Biochemist: The target is a thiol-disulfide isomerase, or thioredoxin, from Nonomuraea: MPATLKFSARTLDGAAFQGASLAGRPVAFWFWAPWCPKCLSEAPAVKTAAGTYREVAFVGVAGLDTEAAMKEFVQRTGTGHLVHLSDAKGAVWTKLGISQQSTFVFMKPDGSIKKAAGPLSQDKLDAHLRELLGR

The starting nanobody is: EVQLQESGGGLVQAGGSLRLSCAASGRTSSIGLMGWFRQAPGKEREFVAEILWDDGITYYADSVKGRFTISRDNAKNTVYLQMNSLKPEDTAVYYCAAVRDDDPSKKYWGQGTQVTVSS

The two are predicted to dock like this:
């Protein structure tokens, strides 16, 4: 199990979440903040990709604001079908070495990662996801 | 810093329309979005609408979809809220908000403009 998955968190719905549950899966982490213009700009692409690339575990990691603001972001962007972690204190951000919102981390099943700065267009996000999947 | 000035509030009968304006000044070159919130007496401030500055993508609260339209004039650093089919429950102080791309954790607020919808 990759050291980067050795974390505990809670979802915005209040459920316990263990990073270890993602081990051995292709994962796309999306680090976002509620009032982040780049995050709002890319949200339609992320929403579409999560429906298209069902073999990828999409995990939003919300930070830099309150849980109330995070929930409002999910409602207005229509991204509630993704898992979103509440990371107001930044433990998961720190664990994955993320200091800026609108950042993606693509993790292969072996735990190797590739980071990409957003905002990501649909085409750029698709390219990263195909690479993640070896396609 | 960013300063925001709202205008266009007032008293209107139910079913009527109003158009709010908000002009931004100061460090406006890095504005990434502008939007509107409202606060009715005794209630928390709630999101109404927002528009992304560069690409024009809009988001609305469910309670205003189909009735309110947000738009922008980038040259004037101004955002507008066209409010149609107004209801008494739309009565609130409406606040303009802006977020800069280089510090999206901070929201800038205007002073607010009162909208009162009489039945």
């Amino acid at each position: 199990m990759p050291a980067t998955l050795k974390f505990s968190a809670r979802t915005l719905d209040g459920a316990a979440f263990q990073g270890a549950s993602l081990a051995g899966r292709p994962v796309a982490f999306w680090f976002w903040a509620p009032w982040c213009p780049k995050c709002l700009s890319e949200a339609p692409a992320v929403k579409t990709a999560a429906g298209t690339y069902r073999e990828v575990a999409f995990v939003g990691v919300a930070g830099l604001d309150t849980e109330a603001a995070m929930k409002e972001f999910v409602q207005r962007t229509g991204t509630g079908h993704l898992v979103h972690l509440s990371d107001a204190k930044g433990a998961v951000w720190t664990k994955l070495g993320i200091s800026q919102q609108s950042t993606f981390v693509f993790m292969k099943p072996d735990g190797s990662i590739k980071k990409a700065a957003g905002p990501l267009s649909q085409d750029k996000l698709d390219a990263h996801l195909r690479e993640l999947l070896g396609r | 810093e960013v300063q925001l000035q709202e205008s266009g509030g007032g008293l209107v009968q139910a079913g009527g329309s109003l158009r709010l304006s908000c002009a931004a000044s100061g460090r406006t070159s890095s504005i990434g979005l502008m939007g509107w919130f409202r606060q009715a007496p005794g209630k928390e401030r709630e999101f109404v609408a927002e528009i992304l500055w560069d690409d024009g993508i809009t988001y609305y609260a469910d309670s205003v979809k189909g009735r309110f339209t947000i738009s922008r004039d980038n040259a004037k650093n101004t955002v507008y809220l066209q409010m149609n089919s107004l209801k008494p429950e739309d009565t609130a102080v409406y606040y303009c908000a802006a977020v800069r791309d280089d510090d999206p954790s901070k929201k800038y607020w205007g002073q607010g403009t009162q909208v009162t919808v009489s039945s």

Structural biologist: Every structure and change in binding here is a computational prediction, unconfirmed by measurement.

Biochemist: Numbering each chain sequentially, what happens with tyrosine in place of the binder's Val99 and phenylalanine in place of Pro104?

Structural biologist: Both sit in CDR3, Val99 against the target's Trp35 and Pro37, and Pro104 against its Cys36 and Gln101. Predicted binding is much weaker, so the starting design remains the incumbent. No reliable pose emerges; perhaps one or both rings are too bulky.

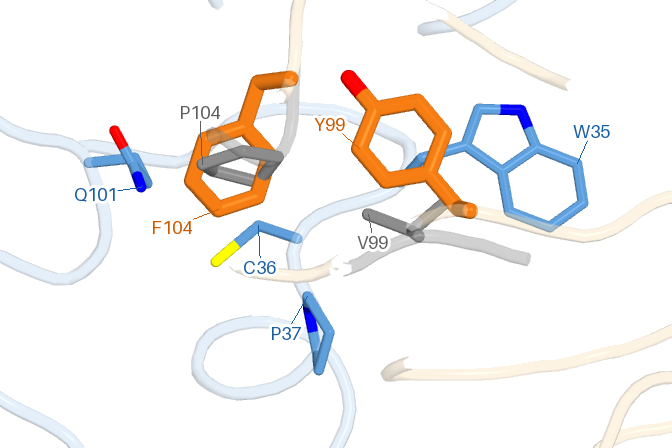
Tyrosine in place of Val99 and phenylalanine in place of Pro104, with old side chains gray, new ones orange, and target Trp35, Cys36, Pro37 and Gln101 blue. Only one of the repeated predictions is pictured each time, with dashes for its possible hydrogen bonds; the text follows the consensus of the predictions, so the two can differ.

Biochemist: And lysine in place of Gly32, with glutamate in place of Asp101?

Structural biologist: Gly32 in CDR1 and Asp101 in CDR3 only graze target Pro37. This variant has stronger predicted binding and becomes the incumbent. Lys32 rests against Pro37, which may explain the gain, while Glu101 still only grazes it. Binder Leu33 picks up target Leu40, Leu52 picks up Pro37, and Phe47 gains a backbone hydrogen bond to Glu72, although binder Asp55 loses its hydrogen bond to Ser41.

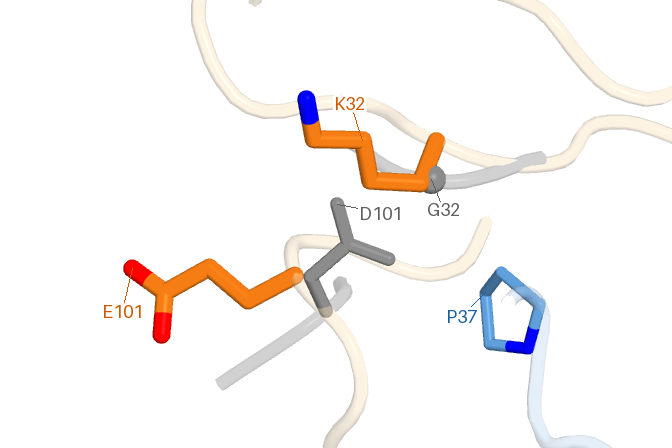
Lysine in place of Gly32 and glutamate in place of Asp101, with target Pro37.

Biochemist: What about glycine in place of Asp54 and arginine in place of Lys107?

Structural biologist: Asp54 in CDR2 has no consistent contact, while Lys107 in CDR3 lies against target Trp35. Predicted binding becomes far weaker. Without a dependable pose, the cause is unclear, and neither mutation can be singled out.

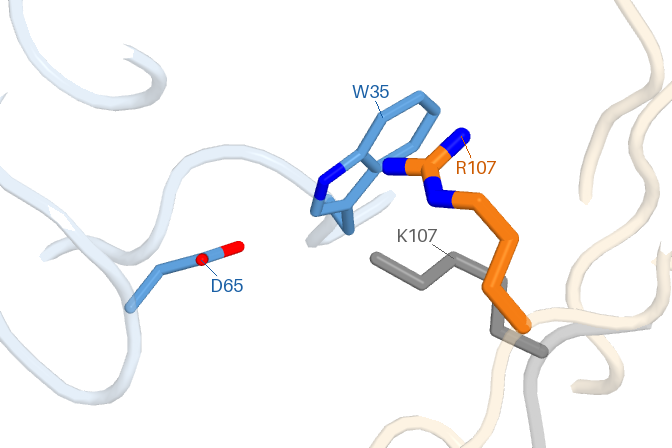
Arginine in place of Lys107, overlaid on the earlier pose with target Trp35 and Asp65.

Biochemist: How does serine in place of Pro104 fare?

Structural biologist: In the incumbent, that proline just brushes target Gln101. Binding is predicted to be weaker, so proline stays. Serine hydrogen-bonds to Gln101, but binder Asp102 loses its backbone hydrogen bond to that residue, possibly a poor trade.

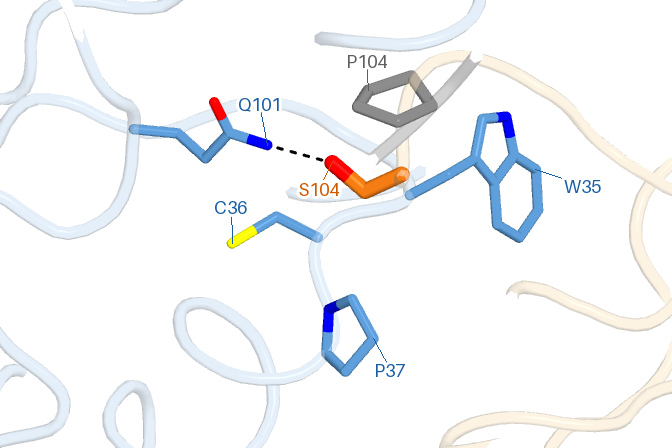
Serine in place of Pro104, with target Trp35, Cys36, Pro37 and Gln101.

Biochemist: And tyrosine in place of Leu52, with phenylalanine in place of Lys107?

Structural biologist: Leu52 in CDR2 meets the target's helical Pro37, Leu40 and Ser41, and Lys107 meets its Trp35. The pair gives much weaker predicted binding and no trustworthy pose. Either rigid ring might fit poorly.

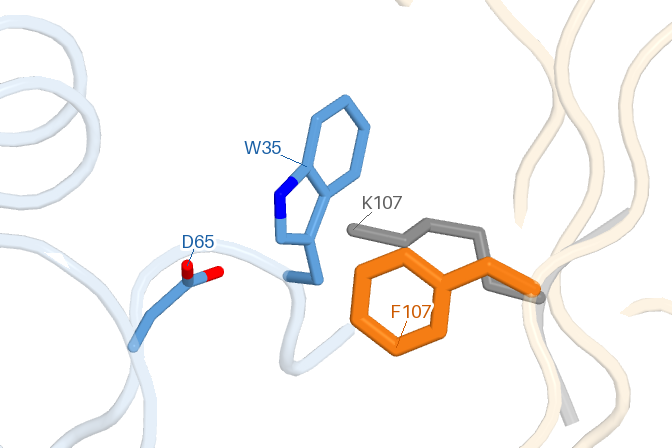
Phenylalanine in place of Lys107, overlaid on the earlier pose with target Trp35 and Asp65.

Biochemist: What does alanine in place of Val99 do?

Structural biologist: Valine contacts target Trp35 and Pro37. Predicted binding is stronger, making this the incumbent. Alanine keeps both contacts, and binder Ala97 now reaches Trp35 too. The smaller side chain probably lets CDR3 settle around the tryptophan.

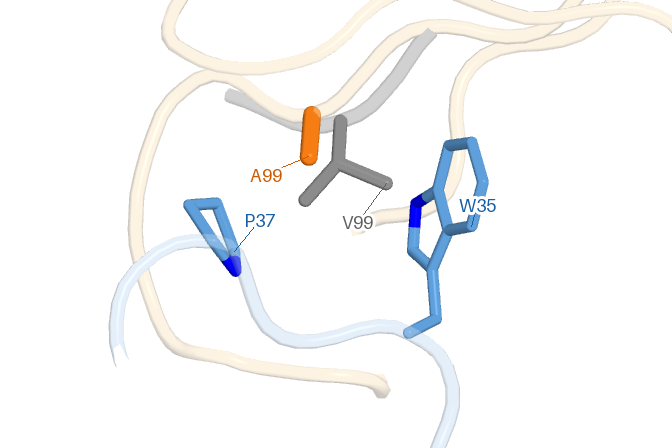
Alanine in place of Val99, with target Trp35 and Pro37.

Biochemist: What about isoleucine in place of Ala97 and tyrosine in place of Asp102?

Structural biologist: Within CDR3, Ala97 touches target Trp35, while Asp102 has no steady partner. Predicted binding comes out far weaker, with no convincing pose. Crowding near Trp35 is plausible, but either mutation could be responsible.

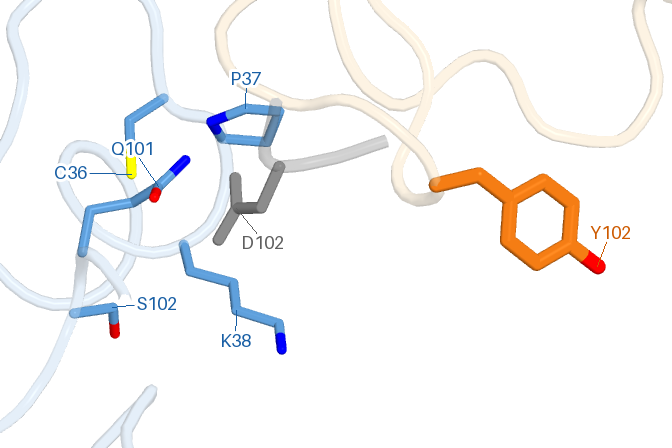
Tyrosine in place of Asp102, overlaid on the earlier pose with target Cys36, Pro37, Lys38 and Gln101.

Biochemist: And aspartate in place of Leu33?

Structural biologist: This CDR1 leucine nestles against target Trp35, Pro37 and Leu40. Much weaker binding is predicted, and the nanobody's placement becomes uncertain. Burying a charge against that nonpolar patch is probably costly.

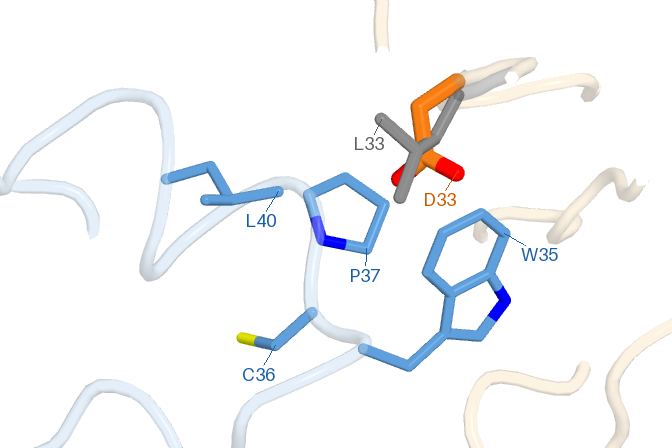
Aspartate in place of Leu33, overlaid on the earlier pose with target Trp35, Pro37 and Leu40.

Biochemist: How about alanine in place of Pro104?

Structural biologist: Proline now skims target Trp35 and Gln101. With alanine, predicted binding is stronger, and this variant takes over as incumbent. Ala104 lightly touches those two plus Cys36 and Pro37. Such faint contacts don't explain the gain, though a small nonpolar group may suit this spot better than serine's hydroxyl.

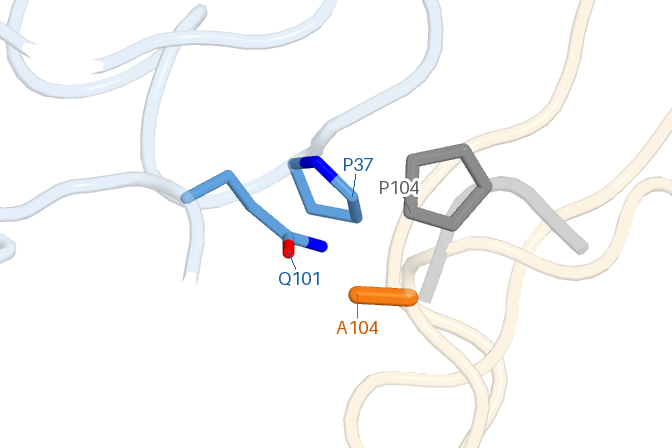
Alanine in place of Pro104, with the earlier binder overlaid on the variant's pose beside target Pro37 and Gln101.

Biochemist: What happens with asparagine in place of Tyr59?

Structural biologist: This CDR2 tyrosine lies against target Leu40, Arg76 and Thr77, and hydrogen-bonds to Leu40's backbone. The mutation leaves predicted binding far weaker. Asparagine retains only Arg76, and binder Ala98 loses a backbone hydrogen bond to target Trp35. Asparagine seems too short to bridge the two helices.

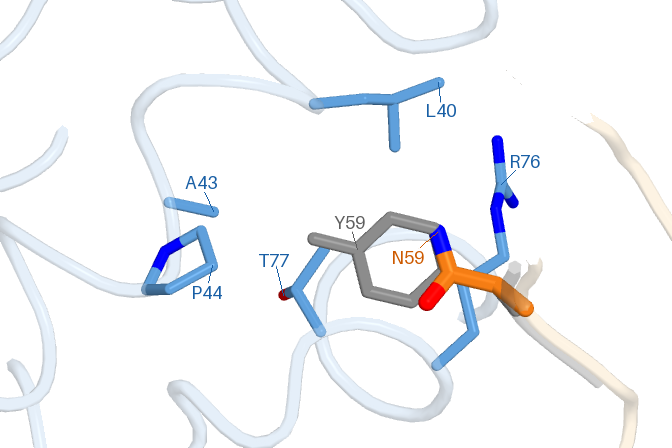
Asparagine in place of Tyr59, with target Leu40, Arg76 and Thr77.

Biochemist: And serine in place of Lys107?

Structural biologist: The lysine leans on target Trp35. Predicted binding is much weaker, without a reliable pose. Lysine's long hydrocarbon stem may cover the ring in a way serine cannot.

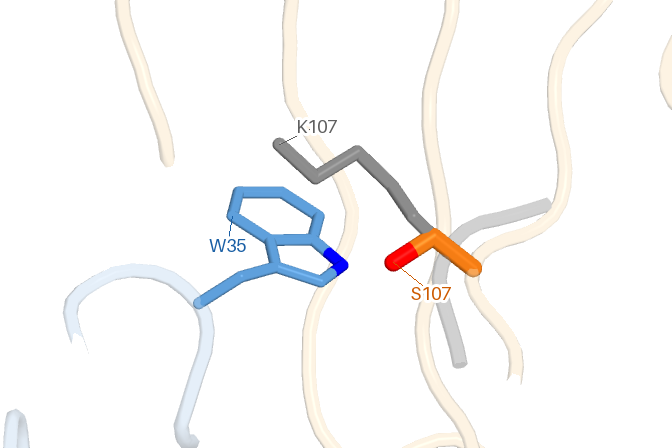
Serine in place of Lys107, overlaid on the earlier pose with target Trp35.

Biochemist: What about tyrosine in place of Leu33?

Structural biologist: Leucine still contacts target Trp35, Pro37 and Leu40. This variant shows far weaker predicted binding and no settled placement. Taken with the aspartate result, that suggests the site needs both nonpolar character and moderate size.

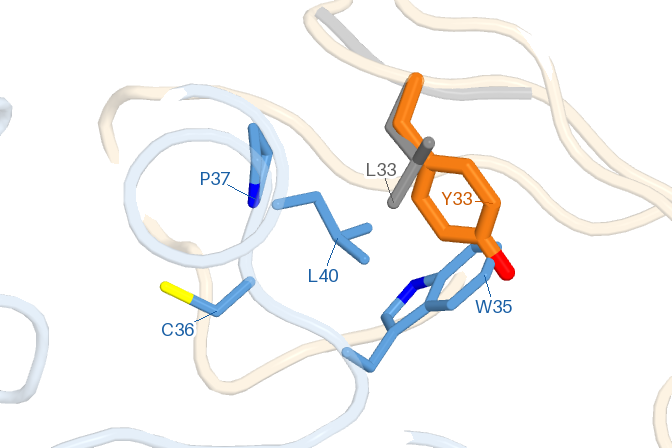
Tyrosine in place of Leu33, overlaid on the earlier pose with target Trp35, Pro37 and Leu40.

Biochemist: How does glycine in place of Lys32 fare?

Structural biologist: The lysine rests on target Pro37. Restoring glycine makes predicted binding much weaker. Glycine hardly reaches Pro37, and binder Phe47 loses its packing against target Glu72, although Ala104 gains packing against target Cys36. Since Glu101 remains, Lys32 appears to matter in its own right, probably by covering the proline.

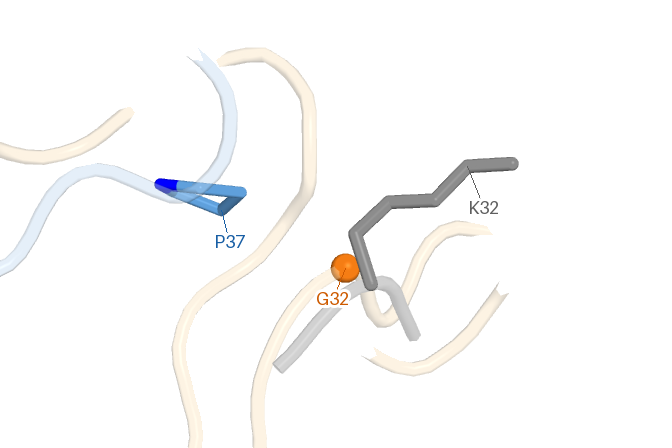
Glycine in place of Lys32, with target Pro37.

Biochemist: And serine in place of Leu52?

Structural biologist: Leucine spans target Pro37, Leu40 and Ser41. Binding is predicted to be far weaker, with no dependable pose. A small polar side chain probably leaves that stretch of helix uncovered.

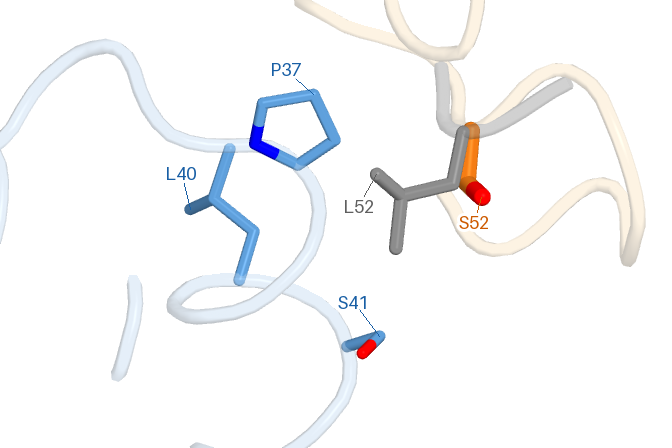
Serine in place of Leu52, overlaid on the earlier pose with target Pro37, Leu40 and Ser41.

Biochemist: What about glutamine in place of Glu50 and valine in place of Leu52?

Structural biologist: Glu50 in CDR2 touches target Leu40 and forms a salt bridge with Arg76, while Leu52 covers Pro37, Leu40 and Ser41. Together the mutations give much weaker predicted binding and an uncertain pose. Glutamine lacks the charge and valine has less reach; either could account for it.

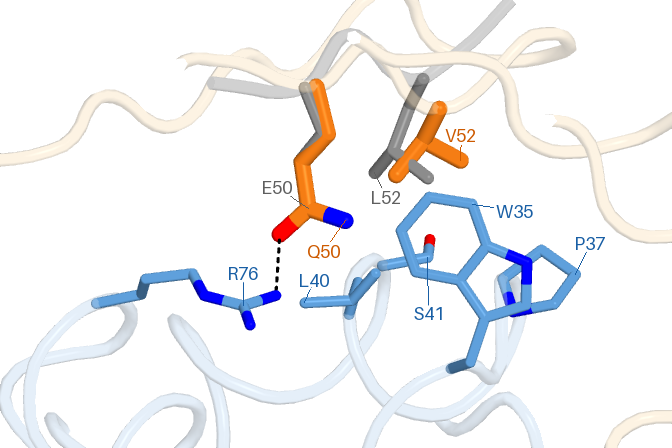
Glutamine in place of Glu50 and valine in place of Leu52, with target Pro37, Leu40, Ser41 and Arg76.

Biochemist: Which design comes out best overall?

Structural biologist: The incumbent carrying Lys32, Ala99, Glu101 and Ala104, which has a confidently modelled interface and far stronger predicted binding than the start: EVQLQESGGGLVQAGGSLRLSCAASGRTSSIKLMGWFRQAPGKEREFVAEILWDDGITYYADSVKGRFTISRDNAKNTVYLQMNSLKPEDTAVYYCAAAREDDASKKYWGQGTQVTVSS

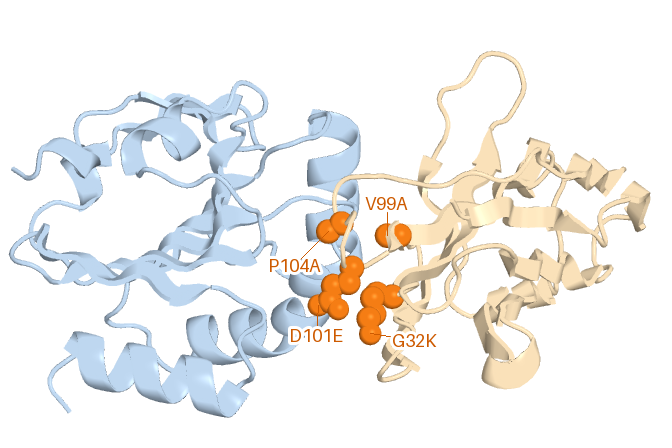
The whole final complex, with the target pale blue, the binder pale orange, and side chains that differ from the start as orange spheres.

Biochemist: So what does this target want from a binder?

Structural biologist: The predictions favor snug, largely nonpolar coverage of its Trp35, Pro37 and Leu40. On the binder, that means leucines at 33 and 52, long lysine side chains at 32 and 107, and small alanines at 99 and 104. They also favor Tyr59, bridging target Leu40 to Arg76 and Thr77.

Other binder contacts look useful but are not tested in isolation: Glu50's salt bridge to Arg76, Phe37, Ala97 and Ala98 around Trp35, and framework Phe47 and Asp62 against Glu72 and Gln75, respectively.

The predictions argue against aspartate or tyrosine at 33, serine at 52, 104 or 107, glycine at 32, and asparagine at 59. Adding aromatic bulk to CDR3 also looks unfavorable, though that evidence comes only from paired mutations.